# Nanobody interface with an MSBL1 CopG domain protein

The target was the ribbon-helix-helix protein CopG domain-containing protein from candidate division MSBL1: MCSKSTFSLSDRDKDEIESLVKAGHFTSKSDVVKTAFRILKERHPEYRTDIAVEMFKDGKVSLGRAAEIAGMSRESFKEVLGERGVKREIEPRKGSEERIEKTVE

The starting nanobody, numbered sequentially along the chain rather than by an antibody scheme: QVQLVESGGGLVQAGGSLRLSCAASGFTVSSYNMYWYRQAPGKEREWVAAIYTGDDSPEYADSVKGRFTISRDNAKNTVYLQMNSLKPEDTAVYYCYVNKAKRYWGQGTQVTVSA

Predicted structure:
């Protein structure tokens, strides 16, 4: 499975993005999208927690990485997970000396 | 129950200062990222400032950097927004916000900056 995401844009949005590249403001359409996403996150820092929770639920990041994404301590982030009913088993990656947290089913 | 109560708003001349308070109940402010938003008449609500639990670092919208300071007093379970060098464009209802099990907003406090 390719790790790339697909999404559709309106014809106008596609044309405007291409125009920014042609005008020399960006080196590629990818750079336009990356910059727009960065600005979106800067204007909506509350998204950090929601992003972190969903990535953690999907198994894309460890607990520690998810807490960093959210801007939270691991303890505070665990509280958010519990409050939202998230039941992913928290386990260290291979070779870790951290305790394996028992999962309650 | 989670409750957020803003206070400290009022009428102030341009260049003046105000300190807003957000008294929280039902949770501990030190355990969650806390945010200030504002909404001017006819405009969408916009983010102003955040304080994160991971390192207690603040973050600000570009329009308020260098003028506003977010802080919290864990003993009083209260978050503050110190607003200096106020401009007429800072006129808005200011809201305290936390994203826990769900999104919680305070009722807001009006700040009016006259020219």
């Amino acid at each position: 499975m390719c790790s790339k995401s697909t999404f559709s844009l309106s014809d106008r949005d596609k044309d405007e993005i291409e125009s920014l590249v042609k005008a020399g403001h960006f080196t590629s359409k990818s750079d336009v999208v990356k910059t727009a996403f960065r600005i979106l996150k800067e204007r909506h820092p509350e998204y950090r927690t929601d992003i972190a929770v969903e990535m953690f639920k999907d198994g894309k990041v460890s607990l520690g990485r998810a807490a960093e994404i959210a801007g939270m301590s691991r303890e505070s982030f665990k509280e958010v997970l519990g409050e939202r009913g998230v039941k992913r088993e928290i386990e260290p990656r291979k070779g870790s000396e951290e305790r394996i947290e028992k999962t309650v089913e | 129950q989670v409750q957020l109560v803003e206070s400290g708003g009022g009428l102030v001349q341009a260049g003046g200062s105000l300190r807003l308070s957000c008294a929280a109940s039902g949770f501990t402010v030190s355990s969650y990222n806390m945010y200030w938003y504002r909404q001017a008449p006819g405009k969408e609500r916009e983010w102003v400032a955040a304080i994160y639990t991971g390192d207690d670092s603040p973050e600000y919208a570009d329009s308020v950097k260098g003028r506003f300071t977010i802080s919290r007093d864990n003993a009083k379970n209260t978050v503050y927004l110190q607003m200096n060098s106020l401009k007429p464009e800072d006129t808005a209802v200011y809201y305290c916000y936390v994203n826990k099990a769900k999104r919680y907003w305070g009722q807001g406090t009006q700040v009016t900056v006259s020219a």

All structures and binding effects described here were computed, not measured.

## CDR1, CDR2 and the target's E46 patch

Step 1 was S31N/Y35Q. The binder's S31 had hydrogen-bonded through its backbone to target S76, and Y35 had rested on target P45 and E46. The pair presumably made the binder inferior to the starting design, which remained the incumbent. No reliable pose emerged, and neither replacement could be blamed alone.

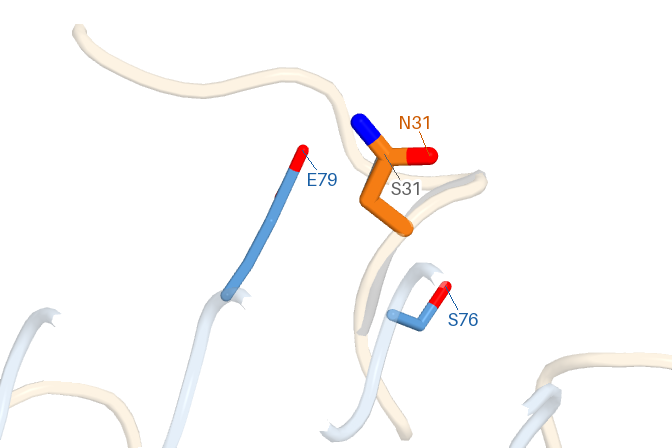
S31N overlaid on the earlier pose near S76 and E79, with the old side chain gray, the new one orange and target residues blue. The close-ups each come from a single predicted structure, whose polar contacts are dashed; the text follows the consensus of the predictions, so the two can differ.

Step 2, Y52E, replaced a CDR2 ring lying against target R48 and G71. The variant was predicted to grip more loosely than the incumbent. Its placement was uncertain, but a possible charge pair with R48 apparently could not substitute for the ring's packing.

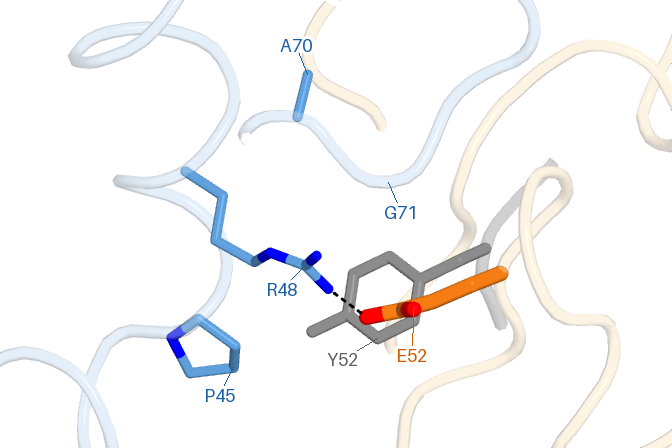
Y52E with target P45, R48, A70 and G71.

Step 3, Y97P, changed a CDR3 residue that leaned on target E46. Predicted binding dropped. No dependable complex was obtained; proline may have distorted the strand leading into CDR3, besides removing the ring.

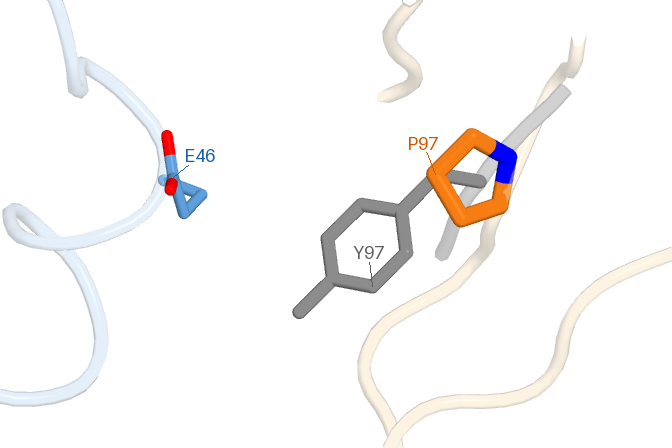
Y97P overlaid on the earlier pose beside target E46.

## CDR2 and the target's G71–S73 loop

Step 4 was T53N. The binder's T53 had formed a backbone-to-backbone hydrogen bond with target G71 and another bond to the backbone of S73. The replacement presumably made the binder superior, and it became the incumbent. N53 gave up the G71 bond but kept the one to S73, packed against M72 and hydrogen-bonded to S76. The amide's longer reach probably explained the gain.

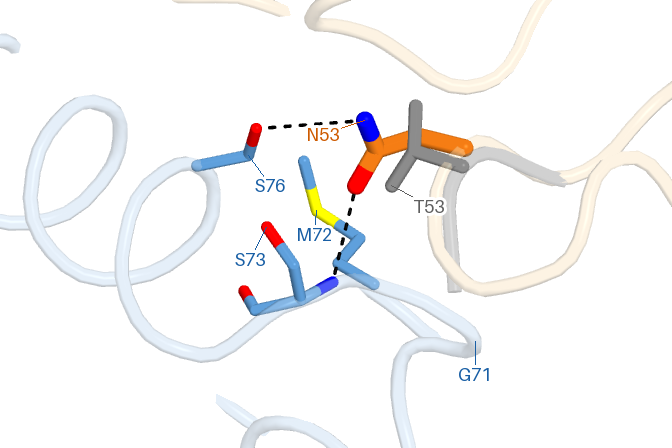
T53N with target G71, M72, S73 and S76.

Step 5 was G54V/N99W. The binder's G54 had shared a backbone hydrogen bond with target G71, while N99 in CDR3 had bonded to target D50 and R84. The modelled grip became far looser, with no credible pose. Crowding was plausible at either site.

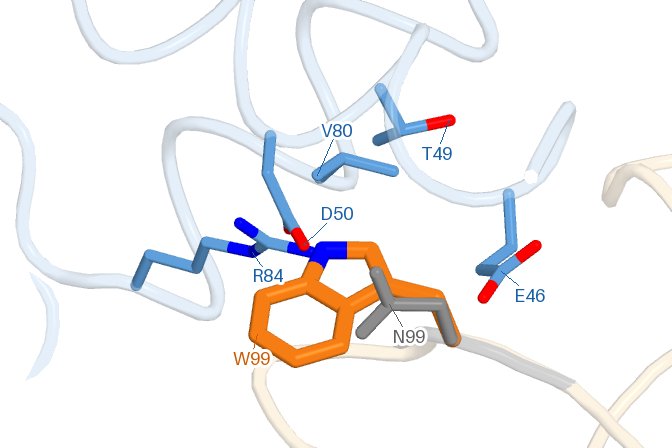
N99W overlaid on the earlier pose among target E46, D50, V80 and R84.

Step 6, G54Y/Y97W, enlarged the glycine bonded to target G71 and the tyrosine on target E46. Computed binding fell. Y54 kept the backbone bond and added packing on M72 and S73, and W97 still lay on E46, so the contacts did not explain the loss.

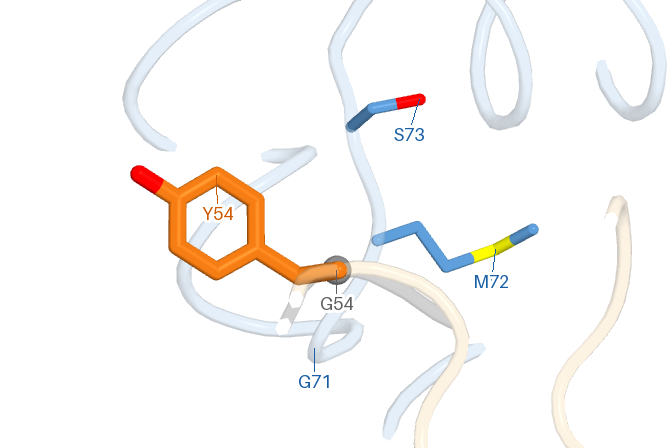
G54Y with target G71, M72 and S73.

## CDR1 against the target's helices

Step 7, Y35L, replaced the ring on target P45 and E46. This presumably left the binder inferior to the incumbent. L35 touched both residues, but the binder's Y32 stopped packing on target E83. Leucine may have filled the space less well than a flat ring, letting CDR1 shift.

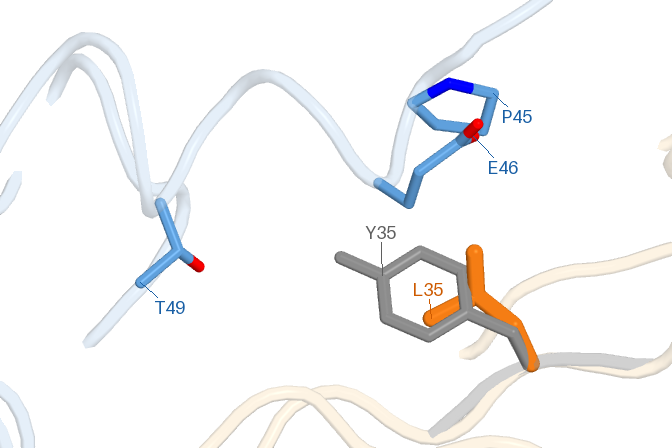
Y35L with target P45, E46 and T49.

Step 8 was Y32F/Y97W. The binder's Y32 had packed on target V80 and E83 and hydrogen-bonded to E83, while Y97 lay on target E46. The variant was expected to hold on more loosely. F32 touched E79 and V80 but, lacking a hydroxyl, lost the E83 bond; W97 stayed on E46. The missing bond was a plausible cause, though W97 was common to this loss and step 6.

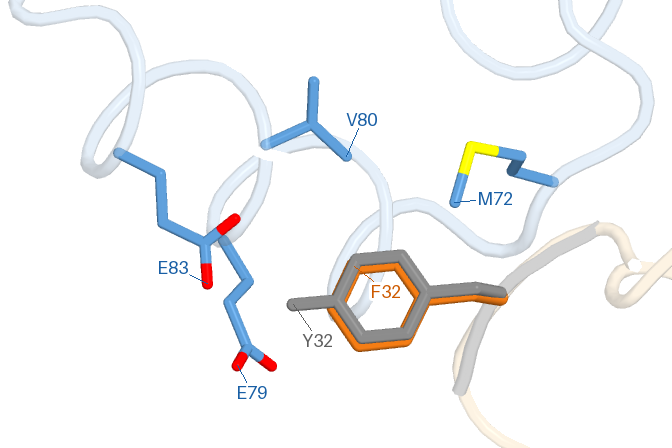
Y32F with target E79, V80 and E83.

Step 9, Y32H, changed that same tyrosine on target V80 and E83 by itself. Predicted binding stayed about level, and the incumbent was retained. H32 lost the packing but kept a hydrogen bond to E83, and the binder's K100 gained packing there. A ring able to donate that bond appeared sufficient.

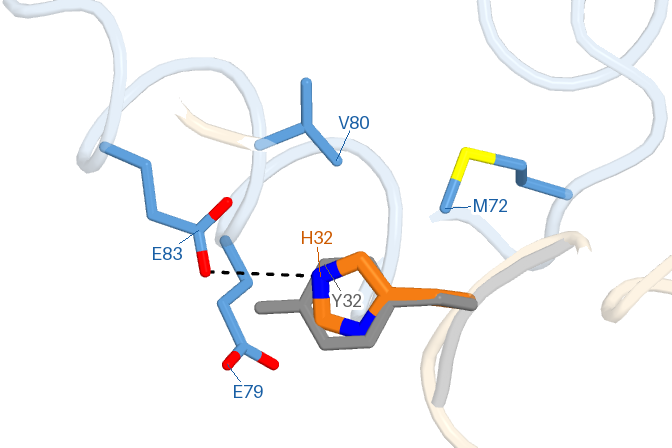
Y32H with target E79, V80 and E83.

## The tip of CDR2

Step 10, D55G, removed a binder side chain that had no stable contact with the target. The result was presumably superior, and it joined N53 in the incumbent. G55 made no lasting contact either, but neighboring D56 formed a salt bridge with target R48. Greater flexibility, or removal of an adjacent negative charge, may have let D56 settle there.

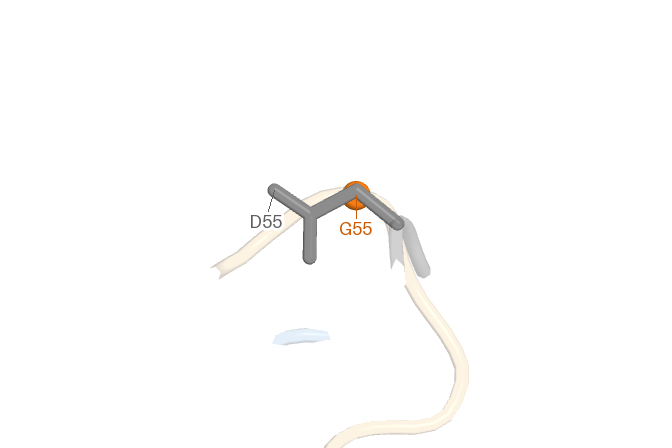
D55G, with no target residue close enough to be drawn.

Step 11, G54L, altered only the glycine bonded to the backbone of target G71. The predicted grip loosened. L54 preserved the bond and added packing on G71 and M72. Since extra contact did not help, the turn may have needed a backbone shape that glycine adopts most easily.

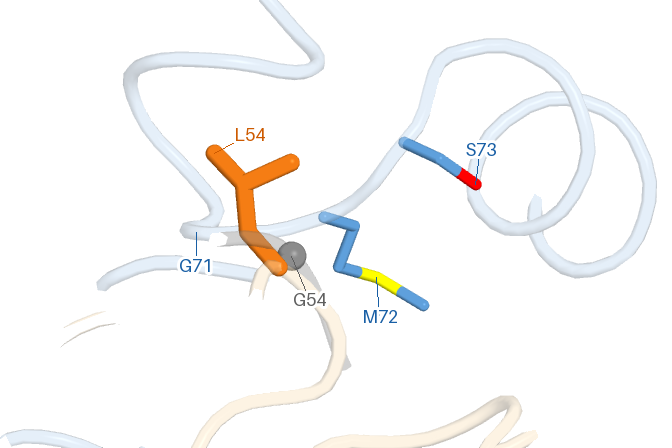
G54L with target G71, M72 and S73.

Step 12, Y35D/G54R, put charges in place of the ring on target P45 and E46 and the glycine at target G71. Computed binding dropped sharply, and no trustworthy pose remained. D35 might have repelled E46 and R54 might have strained the turn, but the effects were not separated.

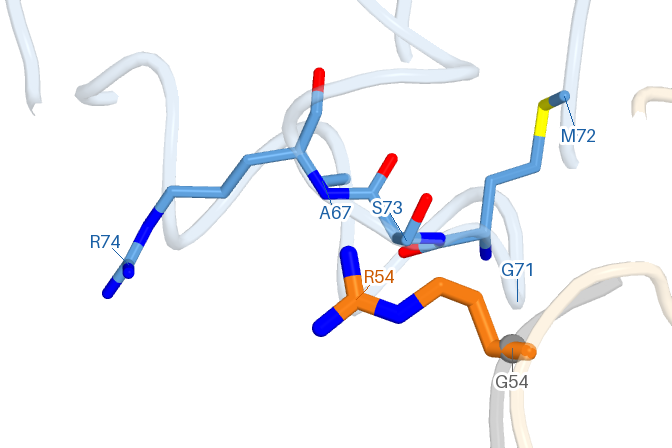
G54R overlaid on the earlier pose near target G71, M72, S73 and R74.

## CDR2 and CDR3 across the interface

Step 13 was N53T/Y97L. The binder's N53 had packed on target M72 and hydrogen-bonded to S73 and S76, and Y97 had rested on target E46. The pair presumably made the binder superior and was carried forward. T53 restored the backbone bond with G71 and bonded to the backbone of S73, while L97 packed on E46. The binder's N99 gained a bond to the E46 backbone, and Y52 and K100 gained packing on target G71 and E83, respectively. Leucine may have allowed closer seating, but neither replacement was tested alone on this incumbent.

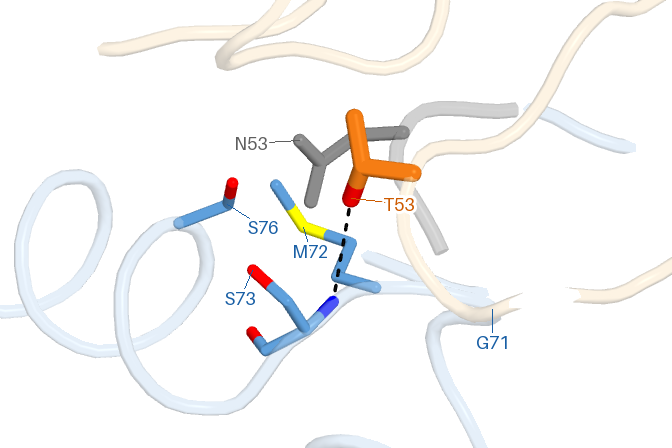
N53T with target G71, M72, S73 and S76.

Step 14, N99Y, replaced the amide bonded to target D50, R84 and the backbone of E46. The variant was expected to grip less tightly. Y99 packed against all three but bonded only to D50, and the binder's framework Y37 lost its packing on E46. Bulk seemed a poor trade for a compact hydrogen-bond network.

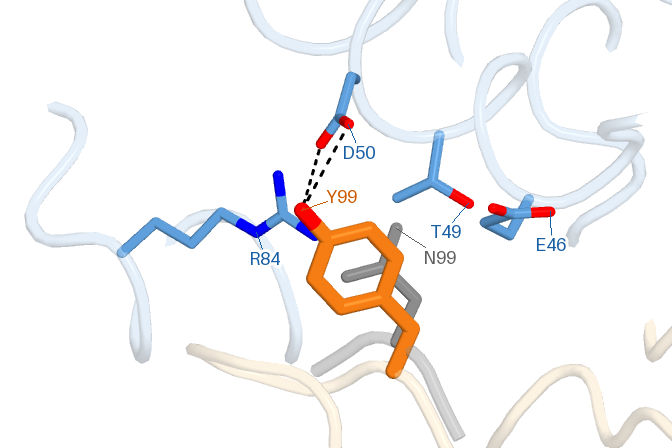
N99Y with target E46, T49, D50 and R84.

Step 15, Y52S, shortened the residue lying on target G71. Modelled binding declined. S52 only grazed G71; the binder's T53 lost its bond there and W47 came off target R43, although binder R103 gained packing on E46. As with glutamate in step 2, losing the ring probably deprived CDR2 of support.

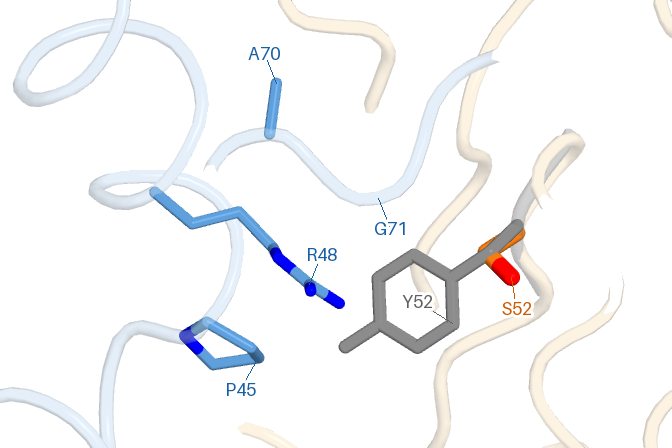
Y52S with target P45, R48, A70 and G71.

Step 16 was T53L/L97V. The binder's T53 had bonded to the backbones of target G71 and S73, and L97 had packed on E46. The pair presumably made the binder far inferior. L53 kept only the G71 bond, and V97, likely too short, had no stable contact. The binder's S31 also lost its bond to target S76, and Y32 and K100 their packing on E83, suggesting a broad shift to which either replacement could have contributed.

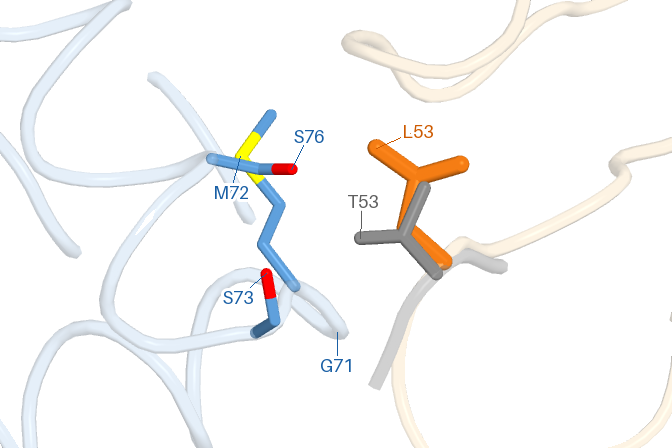
T53L with target G71, M72, S73 and S76.

## What this target wants from a binder

The best design came from step 13 and differed from the start by D55G/Y97L. It had a confidently modelled interface and was predicted to bind far better than the starting nanobody: QVQLVESGGGLVQAGGSLRLSCAASGFTVSSYNMYWYRQAPGKEREWVAAIYTGGDSPEYADSVKGRFTISRDNAKNTVYLQMNSLKPEDTAVYYCLVNKAKRYWGQGTQVTVSA

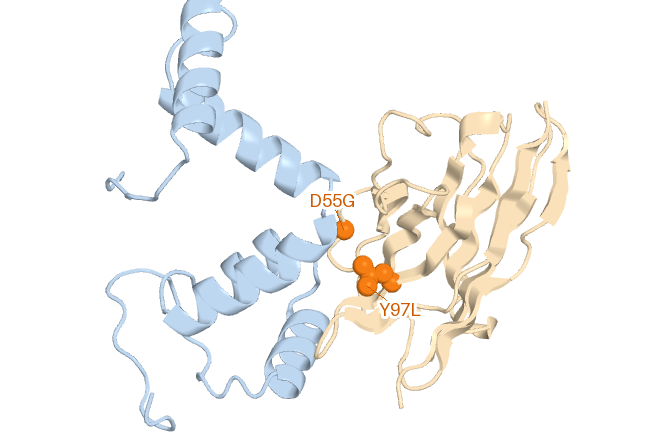
The final complex, with the target pale blue, the binder pale orange and side chains that differ from the start as orange spheres.

Around target R43, P45 and E46, the predictions favored broad packing from the binder's Y35, supported by the unvaried framework residues Y37 and W47. Leucine suited binder position 97, and a compact amide at 99 linked target E46, D50 and R84. At target E83, they favored a hydrogen-bonding ring at binder position 32, tyrosine or histidine, alongside the salt bridge from K100.

Along target G71–S73, they favored tyrosine at binder position 52, a small polar residue at 53, and glycines at 54 and 55, with D56 reaching target R48.

The predictions argued against enlarging binder positions 54 or 99, giving up the rings at 35 or 52, and placing proline at 97. Tryptophan and valine at 97 were also suspect, though they appeared only in paired replacements.